# Tuning a minibinder against tRNA-specific adenosine deaminase

The target is tRNA-specific adenosine deaminase, or possibly one domain of it. The binding site covers its N-terminal loop, the helix that follows and a neighbouring strand, a surface that mixes hydrophobic and charged side chains.

Target sequence: MNRISWDDLFMEMARLMARRSTCLRRQVGAVLVKDNRAVASGYNGPPSGMAHCADLGGCLREKLGVPSGERQELCRALHAEQNAILQLAITGLSGTGATLYVTHYPCFTCAKMLAQLGVRRIVYAEGYPDEFAARFLEETGVEICRYVSS

Starting binder, 65 residues: YDMDESDMEDQENFMRAFNFIEENWDKFDEDDLDELMELMMEAMQNGFDEEDWDELWEELEEILS

This is the structural model for those sequences.
């Protein structure tokens, strides 16, 4: 690797953030960047100070016998993108015009929040485009592209 | 926030630190990792000069002691 890009740097930070997640199904990390400076970050997990699924002996939905993919409203965890957005509110910083680096393609709910925040560009590493999110991001003019390492 | 040649050197320094943390991930406890992620976020928000990098590496060595 002869040259390190800003995309390389911020995506690696997102990957490190993802490793902090204790979610048993998928570890996701996100970093919001403006003018090549990080302004917020997050990983998927419950609100600060609450017990993680691993500490409780497993996923709540699994403990209740809910089939995989159902009743996601029972999950305590916020998405990495959501936690990053909320960090802006906590710290009083603006995300308008930011680029989001996220380890996995955002779901439609997160895409709506990111567009409303004023994010200009989304760079994701893994996952397949969500059809509804992709169409929505195109309609709002938010650029989304797959990360390509230098 | 200027994008100049010093930004390219900073990128290399950040990636070196990230790689070190990843290679030694299992040696850090939860509190160490929280502190490191916070420190790296501060560095990416404000930037580091040479003295800041020296202090970072000293801290990394202390955590792994």
């Amino acid at each position: 690797m002869n040259r390190i890009s800003w995309d390389d740097l911020f995506m690696e930070m997102a990957r490190l953030m993802a490793r902090r997640s204790t979610c048993l199904r998928r570890q996701v990390g996100a970093v919001l960047v403006k003018d090549n400076r990080a302004v917020a970050s997050g990983y998927n997990g419950p609100p600060s100070g609450m017990a993680h699924c691993a500490d409780l002996g497993g996923c709540l939905r699994e403990k209740l016998g809910v089939p995989s993919g159902e009743r996601q409203e029972l999950c305590r965890a916020l998405h990495a993108e959501q936690n990053a957005i909320l960090q802006l509110a906590i710290t009083g910083l603006s995300g308008t015009g930011a680029t989001l680096y996220v380890t996995h393609y955002p779901c439609f709910t997160c895409a709506k929040m990111l567009a409303q925040l004023g994010v200009r560009r989304i760079v994701y590493a893994e996952g397949y485009p969500d059809e509804f999110a992709a169409r929505f991001l195109e309609e709002t003019g938010v650029e989304i592209c797959r990360y390509v390492s230098s | 926030y200027d994008m100049d040649e010093s930004d390219m050197e900073d990128q290399e320094n950040f990636m070196r630190a990230f790689n070190f943390i990843e290679e030694n991930w299992d040696k850090f406890d939860e509190d160490d990792l929280d502190e490191l992620m916070e420190l790296m976020m501060e560095a990416m928000q404000n930037g580091f000069d040479e003295e800041d990098w020296d202090e970072l590496w000293e801290e990394l060595e202390e955590i792994l002691s």

The binder meets this site mainly through its helices 1 and 2. Each trial mutates the best design so far, called the reference, and a mutation is carried forward only if the variant improves on it. All structures and outcomes here are computed rather than measured.

## Helix 2 and its contacts

Trial 1 is E30→Q, and the modelled interface is plausibly less stable. Binder E30 forms a salt bridge with target R20, whereas glutamine offers only a hydrogen bond. The bridge from binder E22 to target R19 also disappears. Since glutamine is about the size of glutamate, the missing charge is the likely cause.

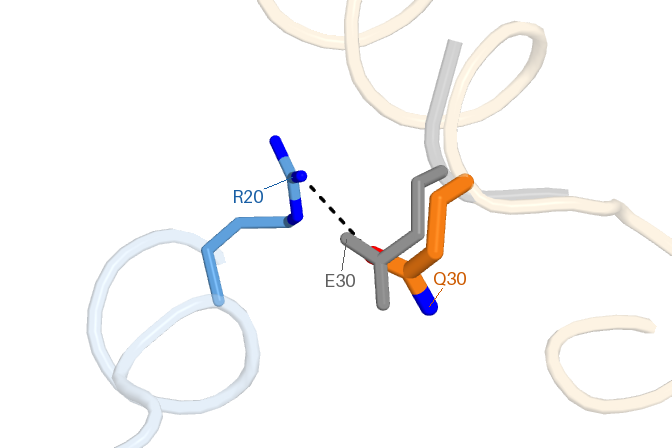
E30→Q beside target R20, with the old side chain in gray, the new one in orange and the target in blue. These views use one predicted model apiece and draw its polar contacts as dashes; only those that persist from model to model count as bonds in the text.

In trial 2, L33→Q, the predicted grip on the target loosens. Binder L33 rests against target R20, whose long hydrocarbon stem can accept nonpolar neighbours. Glutamine hydrogen-bonds to that arginine instead, and binder E30 loses its salt bridge to it. The new bond apparently does not repay those losses.

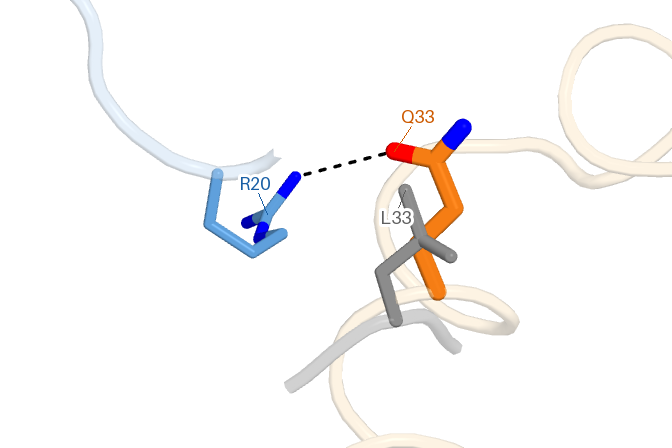
L33→Q beside target R20.

For N46→G in trial 3, we'd expect weaker binding than the reference's. Both the old and new residues only graze target R37, but binder Q45 loses its packing against target A38. Glycine's flexibility may unsettle this end of the helix.

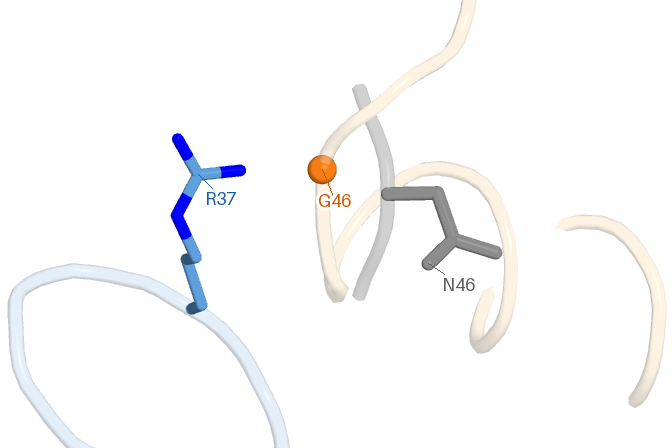
N46→G beside target R37.

Carrying L33→W in trial 4, the binder is predicted to be severely impaired in binding. Leucine lay against target R20, but the variant cannot be placed reliably, so there are no new contacts to read. The bulky indole may not fit the space leucine occupied.

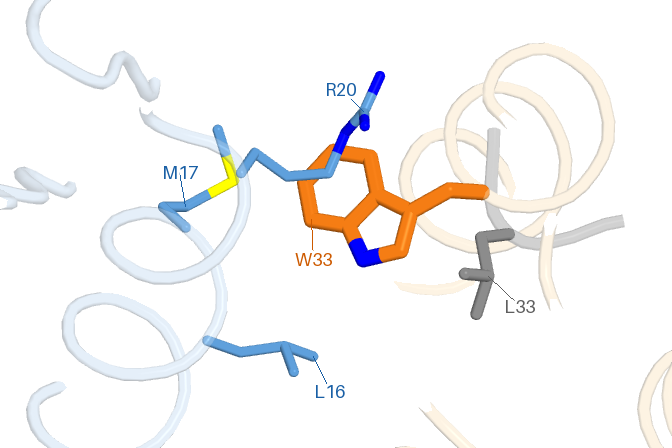
L33→W with target L16, M17 and R20.

Trial 5 models D34→E, which appears to leave binding essentially unaffected. Aspartate's salt bridge to target R20 gives way to a glancing contact from the longer glutamate. This bridge seems dispensable, perhaps because binder E30 still pairs with the same arginine.

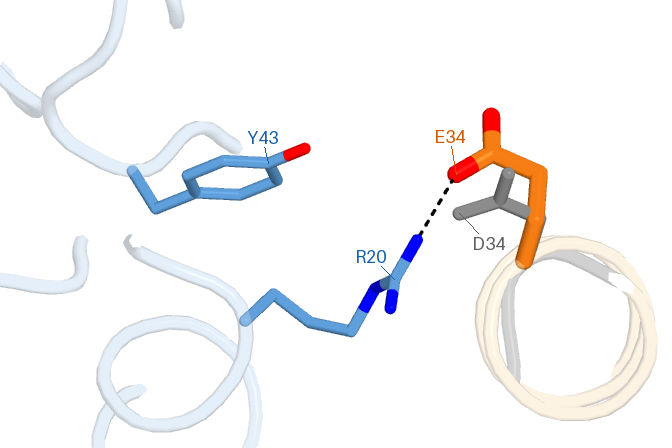
D34→E with target R20 and Y43.

After M40→A in trial 6, the computed interface is plausibly less stable. Binder M40 lies against target M13, which alanine's lone methyl group scarcely reaches. The shorter side chain probably leaves a gap in the hydrophobic packing.

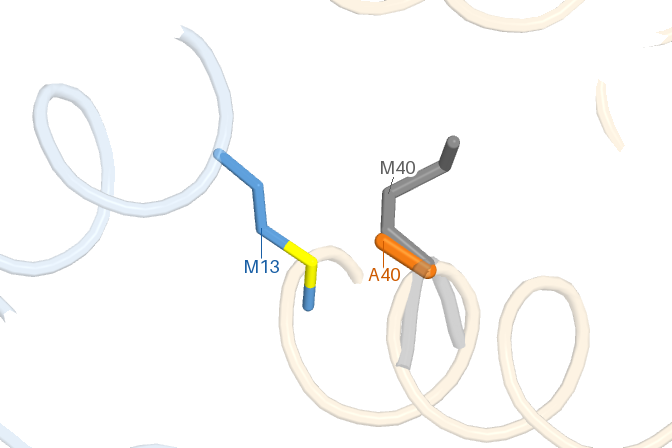
M40→A beside target M13.

With M37→E in trial 7, the predicted grip neither tightens nor loosens appreciably. Methionine touches target M17 and R20. Glutamate keeps the first contact and turns the second into a salt bridge, while binder E22 loses its bridge to target R19. The gain and loss may cancel.

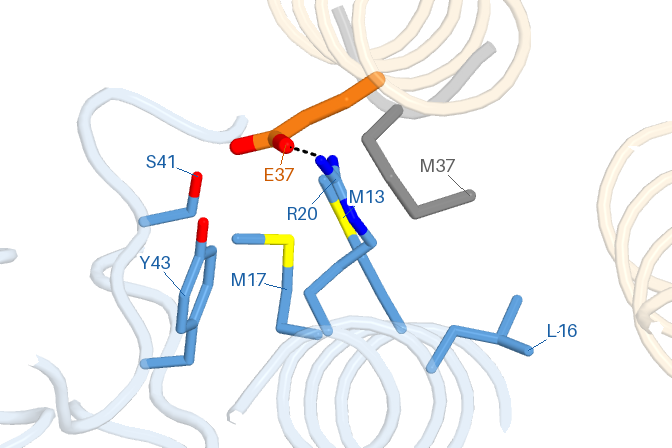
M37→E with target M13, L16, M17, R20, S41 and Y43.

For M44→G in trial 8, we'd expect far weaker binding than the reference's. Binder M44 nestles among target F10, M13 and A38, and its backbone hydrogen-bonds to that of A38. The variant has no dependable bound structure. Glycine removes the side chain and favors helices poorly, so both the packing and the backbone geometry may suffer. The starting design is still the reference.

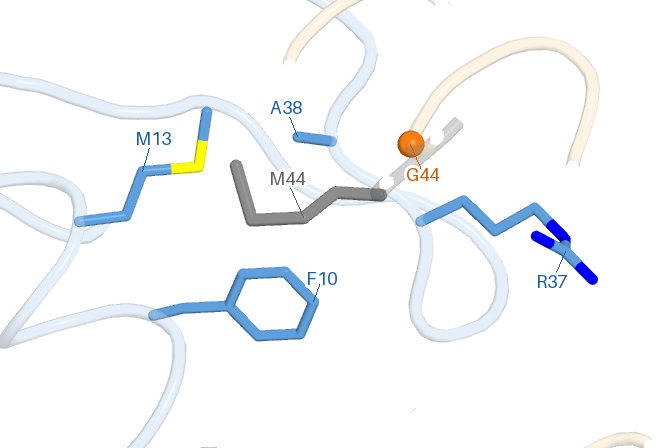
M44→G with target F10, M13, R37 and A38.

## Both helices along the target's helical face

Carrying E22→D in trial 9, the binder shows improved predicted binding and becomes the reference. Like glutamate, aspartate forms a salt bridge with target R19 and sits near the like-charged target E12. It adds packing against target L16 and a backbone hydrogen bond with R19. The shorter acid seems to allow a closer fit while keeping the charge pair.

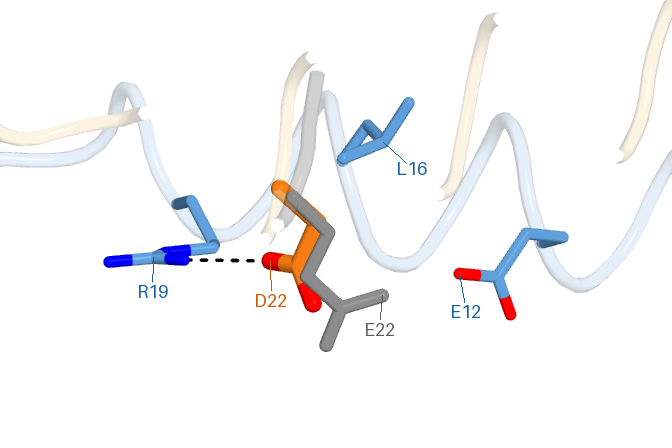
E22→D with target E12, L16 and R19.

Trial 10 models M8→W + M37→K, which appears to impair binding greatly. In the reference, binder M8 touches target R3 and binder M37 touches target R20, but the variant yields no trustworthy arrangement. Lysine could repel target R20, and tryptophan could crowd the target's N-terminal loop. The trial cannot separate these possibilities.

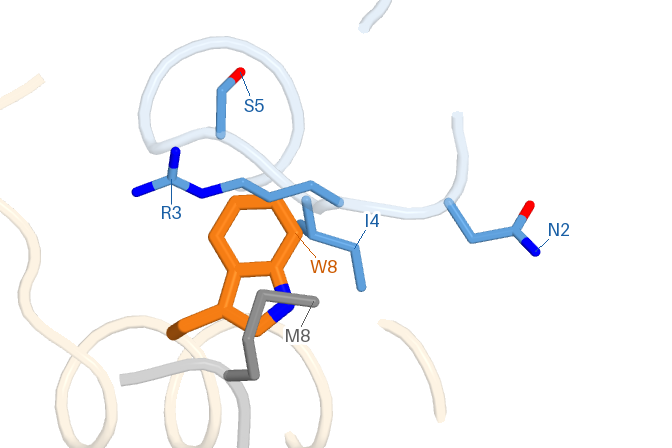
M8→W, with the variant laid onto the earlier design's pose, near target N2, R3, I4 and S5.

After D22→N + M41→F in trial 11, the modelled interface is plausibly as stable as before. Asparagine hydrogen-bonds to target E12 and R19, relieving the repulsion from the former but giving up the salt bridge and the contact with target L16. Phenylalanine covers the same stretch of target strand as methionine, A38 to S41. Each mutation may be neutral, or they may offset each other. Neither is kept.

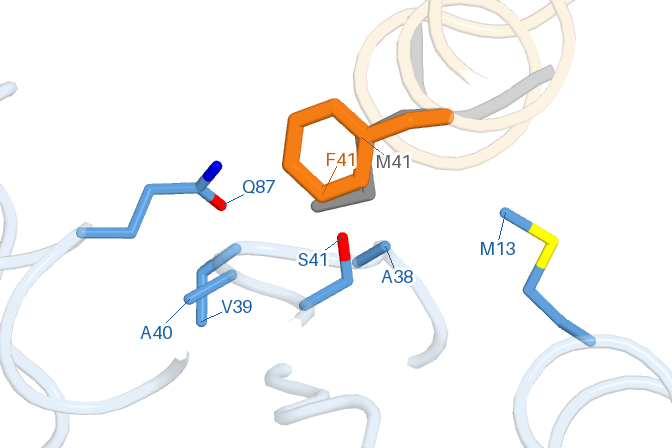
M41→F with target M13, A38, V39, A40, S41 and Q87.

With W25→E in trial 12, the predicted grip loosens sharply. Binder W25 lies against target R19 and R20, and the variant cannot be positioned with confidence. An acid might look like a natural partner for arginines, but they also pack well against broad aromatic rings. Glutamate probably cannot replace that surface.

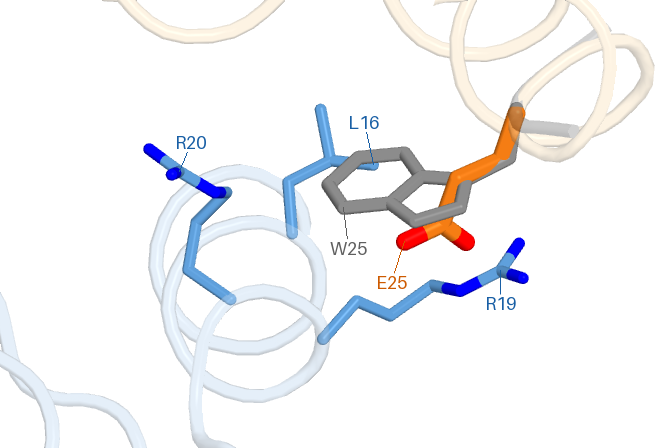
W25→E, with the variant laid onto the earlier design's pose, near target L16, R19 and R20.

## The hydrophobic centre and the rim

For D7→E in trial 13, we'd expect binding on par with the reference's. Binder D7 has no consistent target contact in the reference, while the longer glutamate reaches target W6. This contact at the rim seems to add little, and D7 stays.

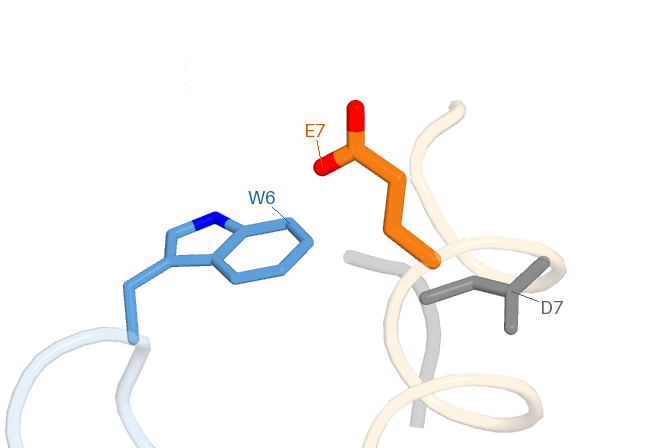
D7→E beside target W6.

Carrying F18→I in trial 14, the binder is predicted to bind better, so I18 joins D22 in the reference. Isoleucine gives up phenylalanine's contact with target L9 but keeps those with target E12, M13 and L16. Binder I21 now reaches target L16, the binder's own E12 meets target I4, and binder D22 is no longer close to target E12. The smaller hydrophobic side chain may let helix 1 settle more comfortably.

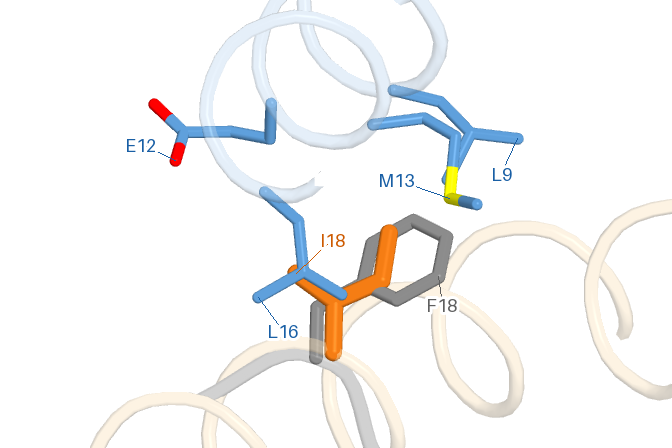
F18→I with target L9, E12, M13 and L16.

Trial 15 models M37→V, which appears to weaken binding substantially. In this reference methionine touches target L16 and R20, whereas valine touches target M17 and R20. Binder D22 also loses contact with target L16, and binder E12 with target I4. Glutamate was tolerated here in an earlier design, so the problem may be valine's short, β-branched shape, which has less reach and suits helices less well.

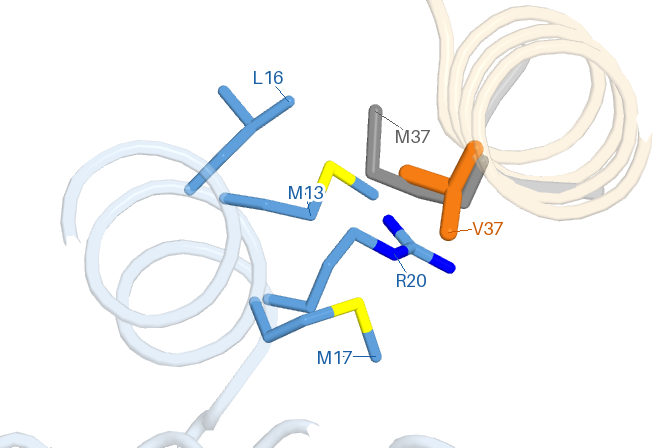
M37→V with target M13, L16, M17 and R20.

After Q11→Y + G47→R in trial 16, the computed interface is plausibly more stable, and both mutations are kept. Tyrosine retains glutamine's contacts with target I4 and W6 and adds target L9. In the loop after helix 2, glycine only brushed target R37. Arginine hydrogen-bonds to the backbone of target N36, although it brings a like charge near R37.

Elsewhere, binder M3, F14 and M44 gain packing against target I4, W6 and A38, respectively, while binder E12 and M15 lose touch with target I4. Broader hydrophobic coverage or the new hydrogen bond could be responsible, and neither mutation can be credited alone.

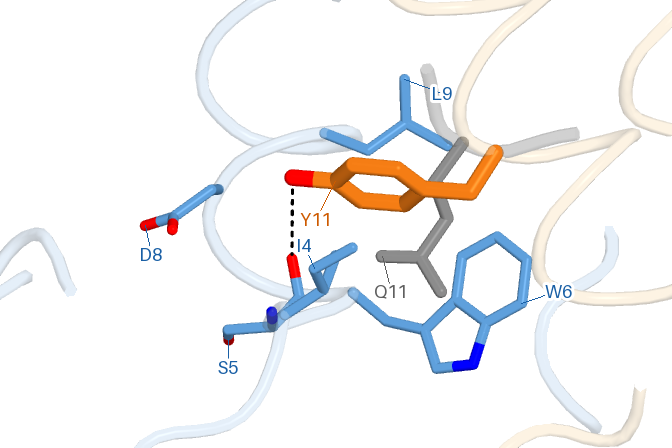
Q11→Y with target I4, S5, W6, D8 and L9.

## The interface as a whole

The best design overall carries Q11→Y + F18→I + E22→D + G47→R. It is predicted to bind far better than the starting design, and its interface is modelled with confidence.

Final binder: YDMDESDMEDYENFMRAINFIDENWDKFDEDDLDELMELMMEAMQNRFDEEDWDELWEELEEILS

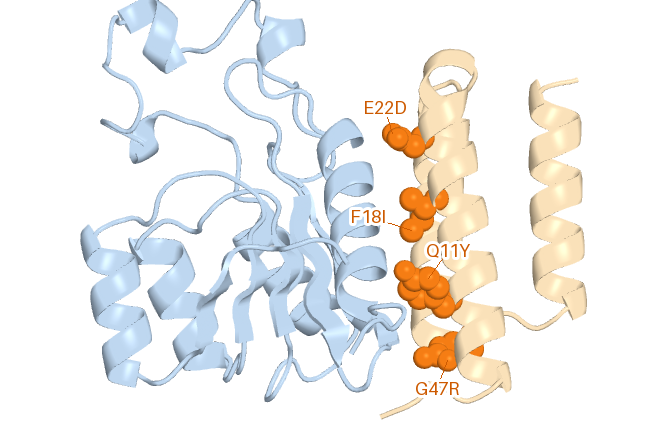
The final complex, with the target in pale blue, the binder in pale orange and the side chains that differ from the start as orange spheres.

The predictions favor a binder that covers the hydrophobic face of the target's helix and the adjoining strand. Binder M40 and M44 supply long nonpolar side chains around target M13, while at binder position 18 isoleucine does better than the larger phenylalanine. At opposite ends of the interface, binder Y11 and R47 are favored as a pair.

Target R19 and R20 appear to want both packing and complementary charge. On the binder, that means a broad aromatic at 25, leucine at 33, an acid at 30, aspartate in preference to glutamate at 22, and an unbranched side chain such as methionine or glutamate at 37. Positions 7 and 34 accept either acid.

The predictions argue against glycine at binder position 44 or 46, alanine at 40, valine at 37, glutamine at 30 or 33, tryptophan at 33, glutamate at 25, and the combination of W8 with K37. Around these arginines, replacing a well-fitted nonpolar side chain with a polar one brings no predicted gain and can cost a great deal.